# Side-chain replacements in a minibinder against a Reyranella DUF4136 protein

The target was a DUF4136 domain-containing protein from Reyranella.

Target sequence: MRRLLVALTILLVAACSPAERMSYQVMGSGVAYETNKDEKVAGAYRAQGVYDSAMAKDGKVKPDEVRWRTLYNGLMTVQKDGYAYATIAGPLGISLKRTVTSTATGSSYTSHQWPGFAFVIRAYKADQERPAAARPIQGLIDESNRRAHAAAGTATN

Starting binder sequence: MLIEEADKKVKVKFIEDGKTIYATAYINVKSGEVLVKRDKDKYLTEYFANIDEDENGNVTKLIIKDGFDEIEVEILEQ

Folding the sequences together gives this model.
């Protein structure tokens, strides 16, 4: 009984059941963030964040807030790993595709673009030789946080 | 973007801490990605960039991005 319900749930994610797939695939917050560490290159990180373009058009998501929270989240991860200084490359514009099925007229698929931002962070320990362009991570965190809050406070975009 | 994937190279310069920095922008025409690397750089410092092009595909404006700020660079040769 429980395995059948779990299998049905998995099938609904993979299958094209219009009502349940649409409901299941709608992201409630309209944003997603990820920070990945390079396993081979010490101090190398990629931070990315994406948002639902429809929610941004409706004013429910602020793209500039997503930009700065992407960088903020990346720098927080880097700091947590014990780094003190960093250089930043970005933003780089990115986009992901999603498929949505309508139940109103039968099965149909609409591809949604999830635009967003990526940053590459090169981090250095406090006692490590570093380029002149490397800045203290705490200052970068504070600035990215300040910009994220300013973007969240805008009335229109 | 890997440098070897670039279709175009653009030589640029800009000022950093009172010094002229020479760099090369590597452009992937298919993806539209632009990576800028300083010439003769021990640390391999990188920037992402945006470009503007004219009708013939010549780069007319190039702006590097260092996370927070955008810096328009001087285009030297293409």
């Amino acid at each position: 009984m429980r395995r059948l319900l779990v299998a049905l749930t998995i099938l609904l994610v993979a299958a094209c059941s219009p009502a349940e797939r649409m409901s299941y695939q709608v992201m409630g917050s309209g944003v997603a963030y990820e920070t990945n560490k390079d396993e081979k290159v010490a101090g190398a990180y990629r931070a990315q964040g994406v948002y639902d373009s429809a929610m941004a058009k409706d004013g429910k998501v602020k793209p500039d807030e997503v930009r700065w929270r992407t960088l903020y989240n990346g720098l927080m991860t880097v700091q947590k790993d014990g780094y003190a200084y960093a250089t930043i490359a970005g933003p780089l514009g990115i986009s992901l595709k999603r498929t949505v099925t309508s139940t109103a007229t039968g099965s149909s698929y609409t591809s949604h673009q999830w635009p967003g931002f990526a940053f590459v962070i090169r981090a250095y320990k406090a006692d490590q030789e570093r380029p002149a362009a490397a800045r203290p991570i705490q200052g970068l965190i504070d600035e990215s946080n300040r910009r994220a809050h300013a973007a969240a406070g805008t009335a229109t975009n | 973007m890997l440098i070897e994937e670039a279709d175009k190279k653009v030589k640029v310069k800009f000022i950093e801490d009172g010094k002229t920095i020479y760099a090369t922008a590597y452009i992937n025409v298919k993806s539209g990605e632009v990576l800028v690397k300083r010439d003769k750089d021990k640390y391999l410092t990188e920037y992402f960039a945006n470009i503007d092009e004219d009708e013939n595909g010549n780069v007319t404006k190039l702006i590097i991005k260092d996370g927070f700020d955008e810096i328009e660079v001087e285009i030297l040769e293409q």

All structures and binding outcomes described here were computed, not measured.

## Round 1

The replacement R38->N was predicted to boost binding greatly and became the running best. R38, in the binder's third strand, had only grazed target A133, and the shorter, neutral asparagine made no lasting contact. Elsewhere, binder T45 gained packing against target T87, and binder K65 against target G90. The benefit may therefore have come from a small change in how the binder sat.

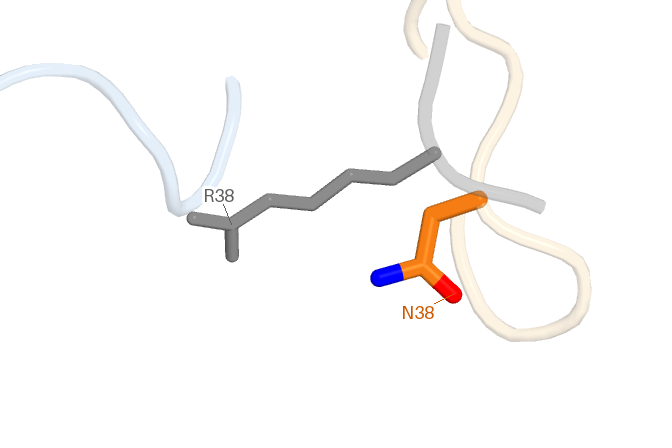
R38->N with the old binder laid onto the new pose, the old side chain gray and the new one orange; target residues, blue in close-ups, are too distant to appear here. Only one of the repeated predictions is pictured each time, with dashes for its possible hydrogen bonds; only those that persist from model to model count as bonds in the text.

## Round 2

With K42->Y + F68->Q, the modelled interface deteriorated sharply, and the variant could not be placed reliably on the target. Binder K42 had formed a salt bridge from its loop to target E129. F68, in another binder loop, had nestled against the target's helical residues W68, L71, L140, E143, S144 and R147, with its backbone hydrogen-bonded to R147. Tyrosine lacks the charge for that salt bridge, and glutamine offers little hydrophobic surface, so either loss could have been responsible.

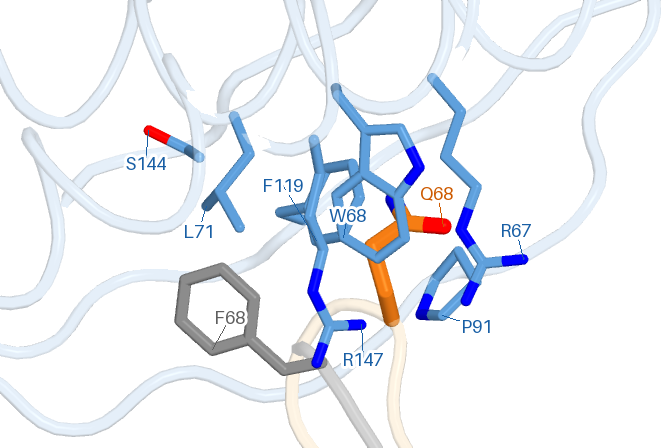
F68->Q laid onto the earlier design's pose, with target R67, W68, L71, P91, F119, S144 and R147.

## Round 3

E46->L + G67->W was predicted to diminish binding severely, leaving no trustworthy pose. E46, in the binder's fourth strand, had lain against target R122 and formed a salt bridge with it, which leucine cannot do. Binder G67 had shared a backbone hydrogen bond with target G90, and a bulky tryptophan may have obstructed that close approach. The two effects could not be separated.

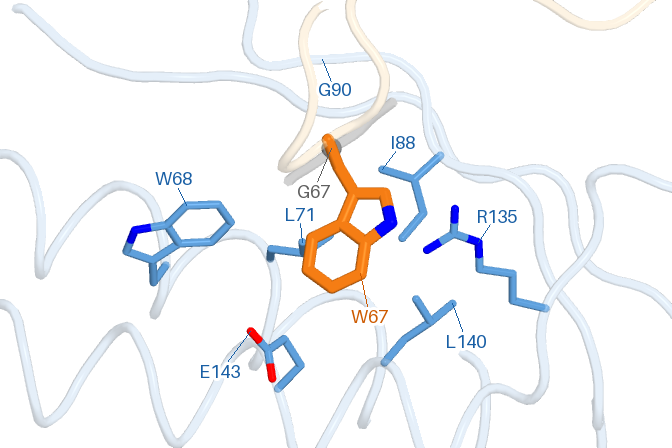
G67->W among target W68, L71, I88, G90, R135, L140 and E143.

## Round 4

K65->N left the modelled interface about as good as the running best and was not kept. K65, in the binder's fifth strand, had packed against target G90 and P91 and hydrogen-bonded to the backbone of both. Asparagine retained only the packing against G90, and binder G67 also lost its bond to that residue. These losses did not explain the neutral outcome, which suggested that this edge had some tolerance.

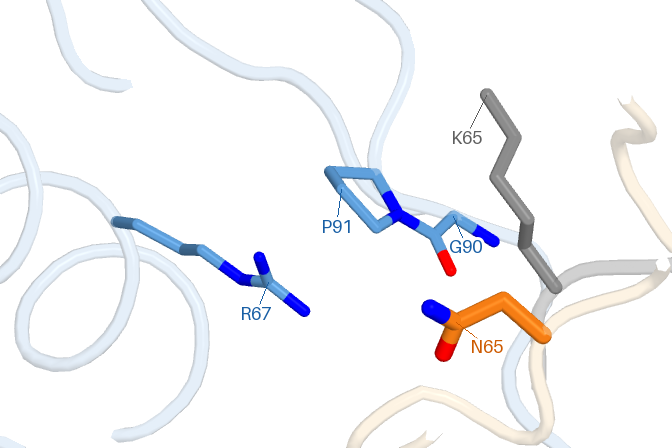
K65->N beside target R67, G90 and P91.

## Round 5

The modelled interface deteriorated markedly after D41->L. This binder loop aspartate had lightly touched target P131 and A132, while leucine brushed only A132. So small a change in contacts hardly accounted for the result. One possibility was that the loop needed a short, polar side chain to present binder K42 and Y43 to the target.

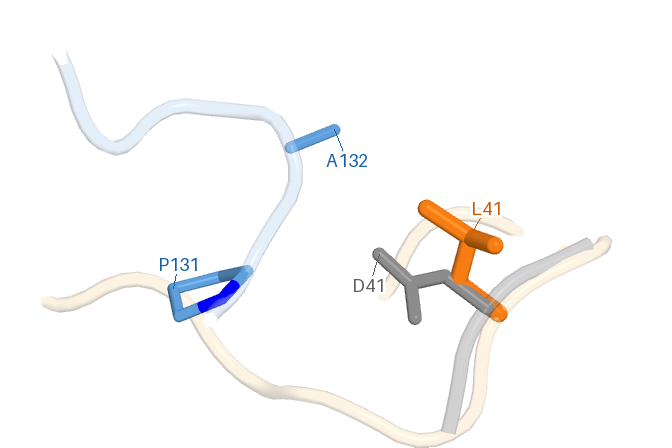
D41->L next to target P131 and A132.

## Round 6

D41->Y + K65->R was predicted to diminish binding. Arginine reproduced the lysine's packing and hydrogen bonds with target G90 and P91. Tyrosine, like leucine before it, only skimmed target A132 and lost the light touch on P131. Position 41 was therefore the likelier cause, although neither replacement was tried alone.

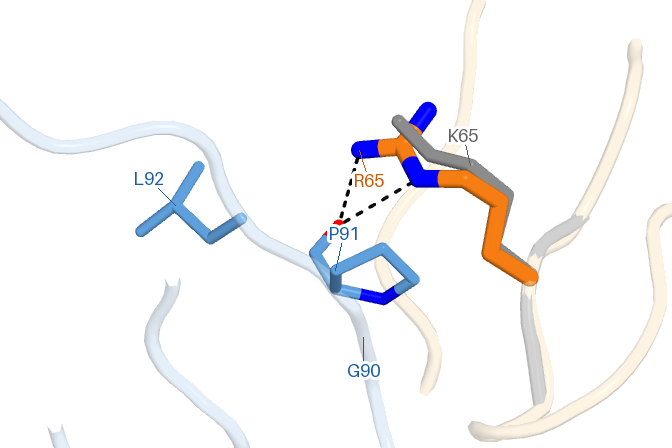
K65->R with the old binder laid onto the new pose, near target G90, P91 and L92.

## Round 7

Under D41->P + F68->M, the modelled interface deteriorated drastically and no dependable pose emerged. Proline removed the charge at binder position 41 and would restrict the loop's backbone. Methionine is hydrophobic but flexible, and may have been a poor substitute for a flat ring against target W68, L71 and L140. Either replacement could have caused the loss.

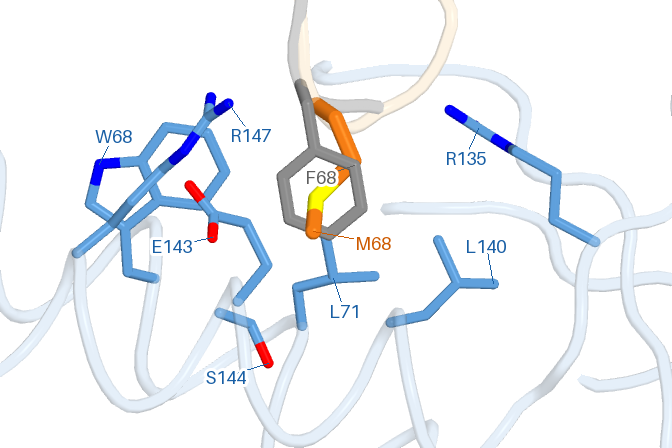
F68->M surrounded by target W68, L71, R135, L140, E143, S144 and R147.

## Round 8

A large drop in predicted binding followed Y47->W. Y47, in the binder's fourth strand, had made marginal contact with target I88, A89 and A133, and tryptophan kept only a trace of the contact with A89. More tellingly, binder Y43 lost its hydrogen bond to target E129 and its packing against R130 and P131. The larger ring may have shifted the binder enough to pull Y43 off that target loop.

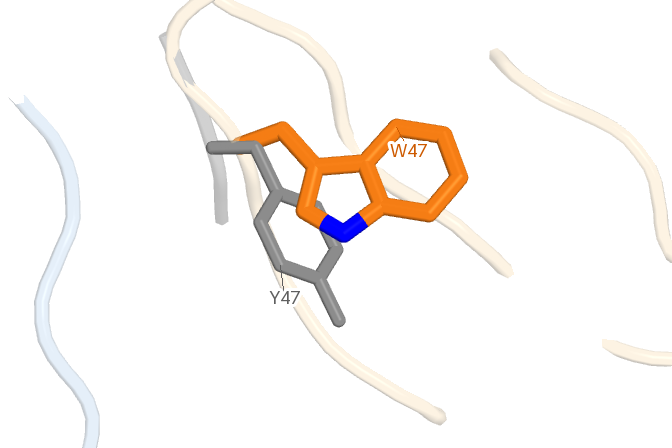
Y47->W with the old binder laid onto the new pose, and no target residue near enough to draw.

## Round 9

F68->Y was predicted to diminish binding greatly, and no convincing pose was found. The only addition was a hydroxyl on the ring that had rested among target W68, L71, L140, E143, S144 and R147. The site probably lacked room or a suitable partner for that polar tip. Because this replacement came alone, it showed that a change at binder position 68 was enough to upset the modelled complex.

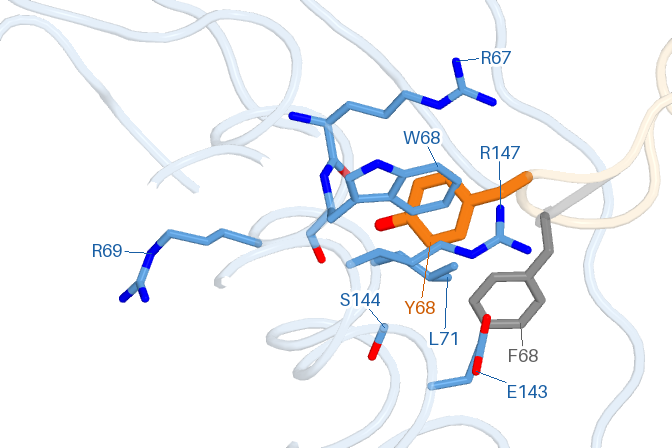
F68->Y laid onto the earlier design's pose, with target R67, W68, R69, L71, E143, S144 and R147.

## Round 10

The modelled interface improved with N38->R + L44->Y, and this variant became the running best. The restored arginine again grazed target A133. In the binder's loop, L44 had made no lasting contact, whereas tyrosine lightly touched target P131. Binder D41 gained packing against target P131 and A132, and in this design it also hydrogen-bonded to the A132 backbone. Tyrosine may have helped the loop settle, though the step included both replacements. Evidently the asparagine from round 1 was not required.

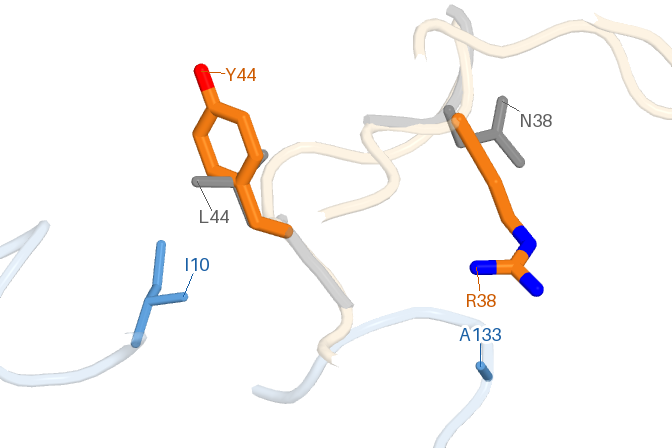
L44->Y + N38->R with the old binder laid onto the new pose, alongside target I10 and A133.

## Round 11

D66->E made no appreciable difference to predicted binding, so the running best stood. Both acidic side chains, in the binder loop leading to F68, only brushed target I88 and G90. Binder K65 lost its packing against target P91 at no evident cost. The position appeared to have room for a slightly longer side chain.

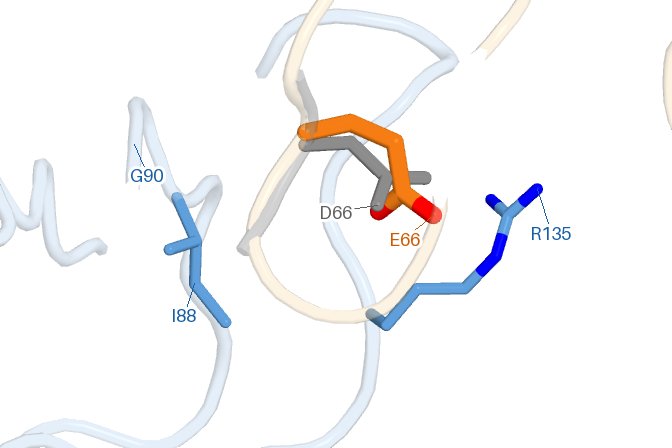
D66->E near target I88, G90 and R135.

## Round 12

With T20->E + K65->G, the modelled interface held steady, and neither replacement was carried forward. Position 20, in the binder's second strand, made no lasting target contact in either form. Glycine at 65 gave up the lysine's packing and its bond to target P91 but preserved the backbone hydrogen bond with target G90. The backbones of binder G67 and F68 gained hydrogen bonds to target R67, which may have compensated.

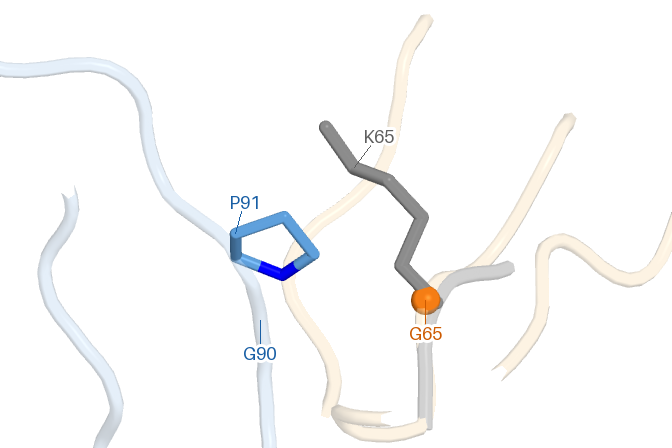
K65->G beside target G90 and P91.

## Round 13

Predicted binding was essentially unchanged by E4->R + L35->Y, which was not retained. Neither position 4, in the binder's opening loop, nor position 35, in its third strand, engaged the target steadily before or after. That probably explained why a charge reversal and an added aromatic ring were tolerated together.

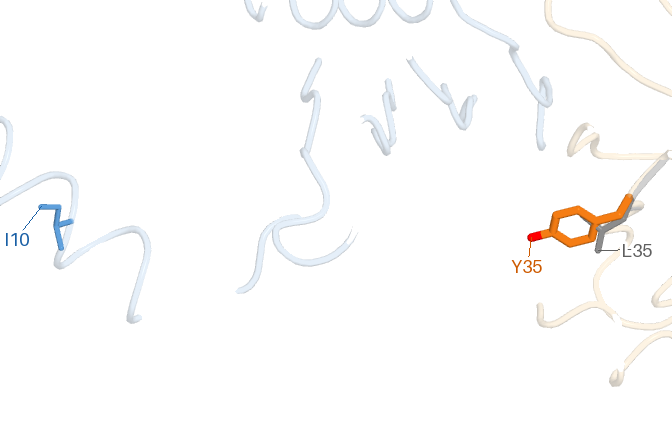
L35->Y with target I10.

## Round 14

L2->Y + D69->Y left the modelled interface level with the running best, which stayed in place. Binder L2 had skimmed the target's helical L8 and L11, and tyrosine made no lasting contact. In the binder's sixth strand, D69 exchanged a salt bridge with target R147 for a glancing touch, while binder K65 lost its packing against target P91. The salt bridge thus appeared dispensable, at least in this combination.

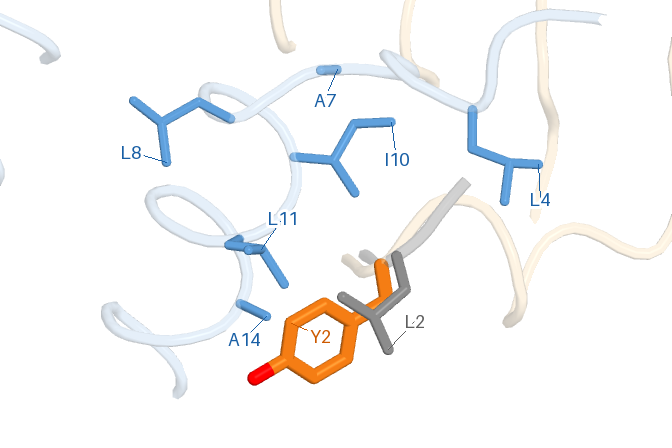
L2->Y near target L4, A7, L8, I10, L11 and A14.

## Round 15

L2->K + Y44->L neither boosted nor diminished predicted binding noticeably and was set aside. Lysine lost the faint contacts with target L8 and L11, while leucine at binder position 44 touched target P131 as lightly as tyrosine had. This cast doubt on any special need for the tyrosine ring, although the accompanying replacement could have masked an effect.

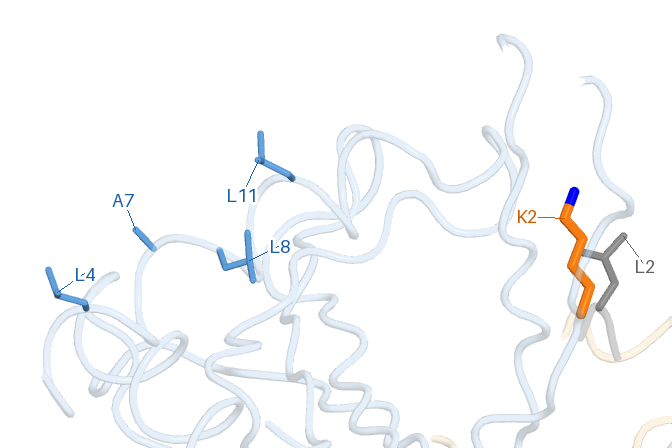
L2->K near target L4, A7, L8 and L11.

## Round 16

D41->I caused the modelled interface to deteriorate steeply. In the running best, binder D41 packed against target P131 and A132 and hydrogen-bonded to the A132 backbone. Isoleucine made no lasting contact, and its side chain cannot form hydrogen bonds. Together with the leucine, tyrosine and proline variants, this suggested that the loop preferred a compact, polar residue here.

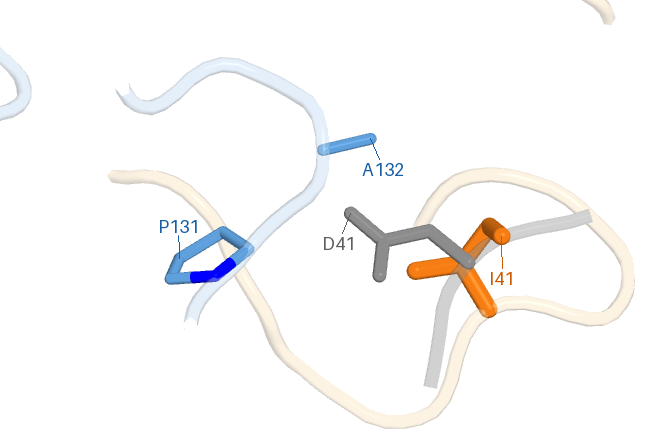
D41->I next to target P131 and A132.

## The best design

The round 10 design was the best overall, with a confidently modelled interface and much better predicted binding than the start.

Final binder sequence: MLIEEADKKVKVKFIEDGKTIYATAYINVKSGEVLVKRDKDKYYTEYFANIDEDENGNVTKLIIKDGFDEIEVEILEQ

Because position 38 had returned to arginine, L44->Y was the only net replacement. Its light contact with the target did not explain so large a gain, and round 15 left its role uncertain.

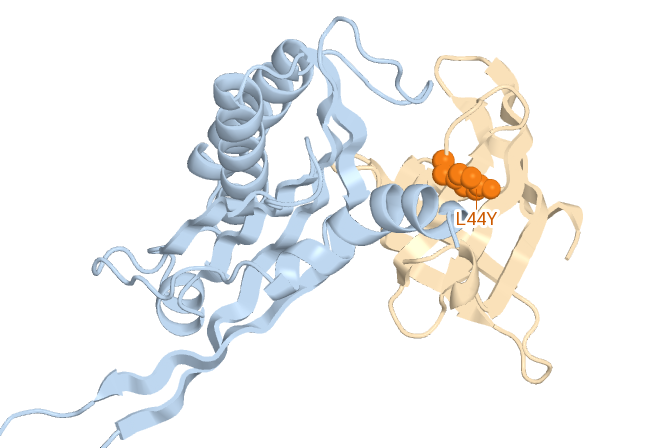
The whole final complex, with the target pale blue, the binder pale orange and the side chain that differs from the start as orange spheres.

## What the target wants from a binder

The predictions favored phenylalanine at binder position 68, seated among target W68, L71, I88, L140, E143, S144 and R147. Even tyrosine was poorly tolerated there. They also favored a short, polar aspartate at 41 against target P131 and A132, and Y47 over the bulkier tryptophan, apparently to keep binder Y43 on target E129, R130 and P131.

The best model also contained salt bridges from binder K42 to target E129 and from binder E46 to target R122, plus a backbone bond from binder G67 to target G90. These three residues looked worth preserving, although each was changed only as part of a pair. Binder F48 supplied hydrophobic packing against target A89, G90, L92 and V120, and binder T45 rested on target T87, but neither was varied.

Binder positions 2, 4, 20, 35, 65, 66 and 69 appeared more forgiving. The predictions argued most clearly against hydrophobic replacements at 41, extra bulk at 47 and a polar tip on the ring at 68.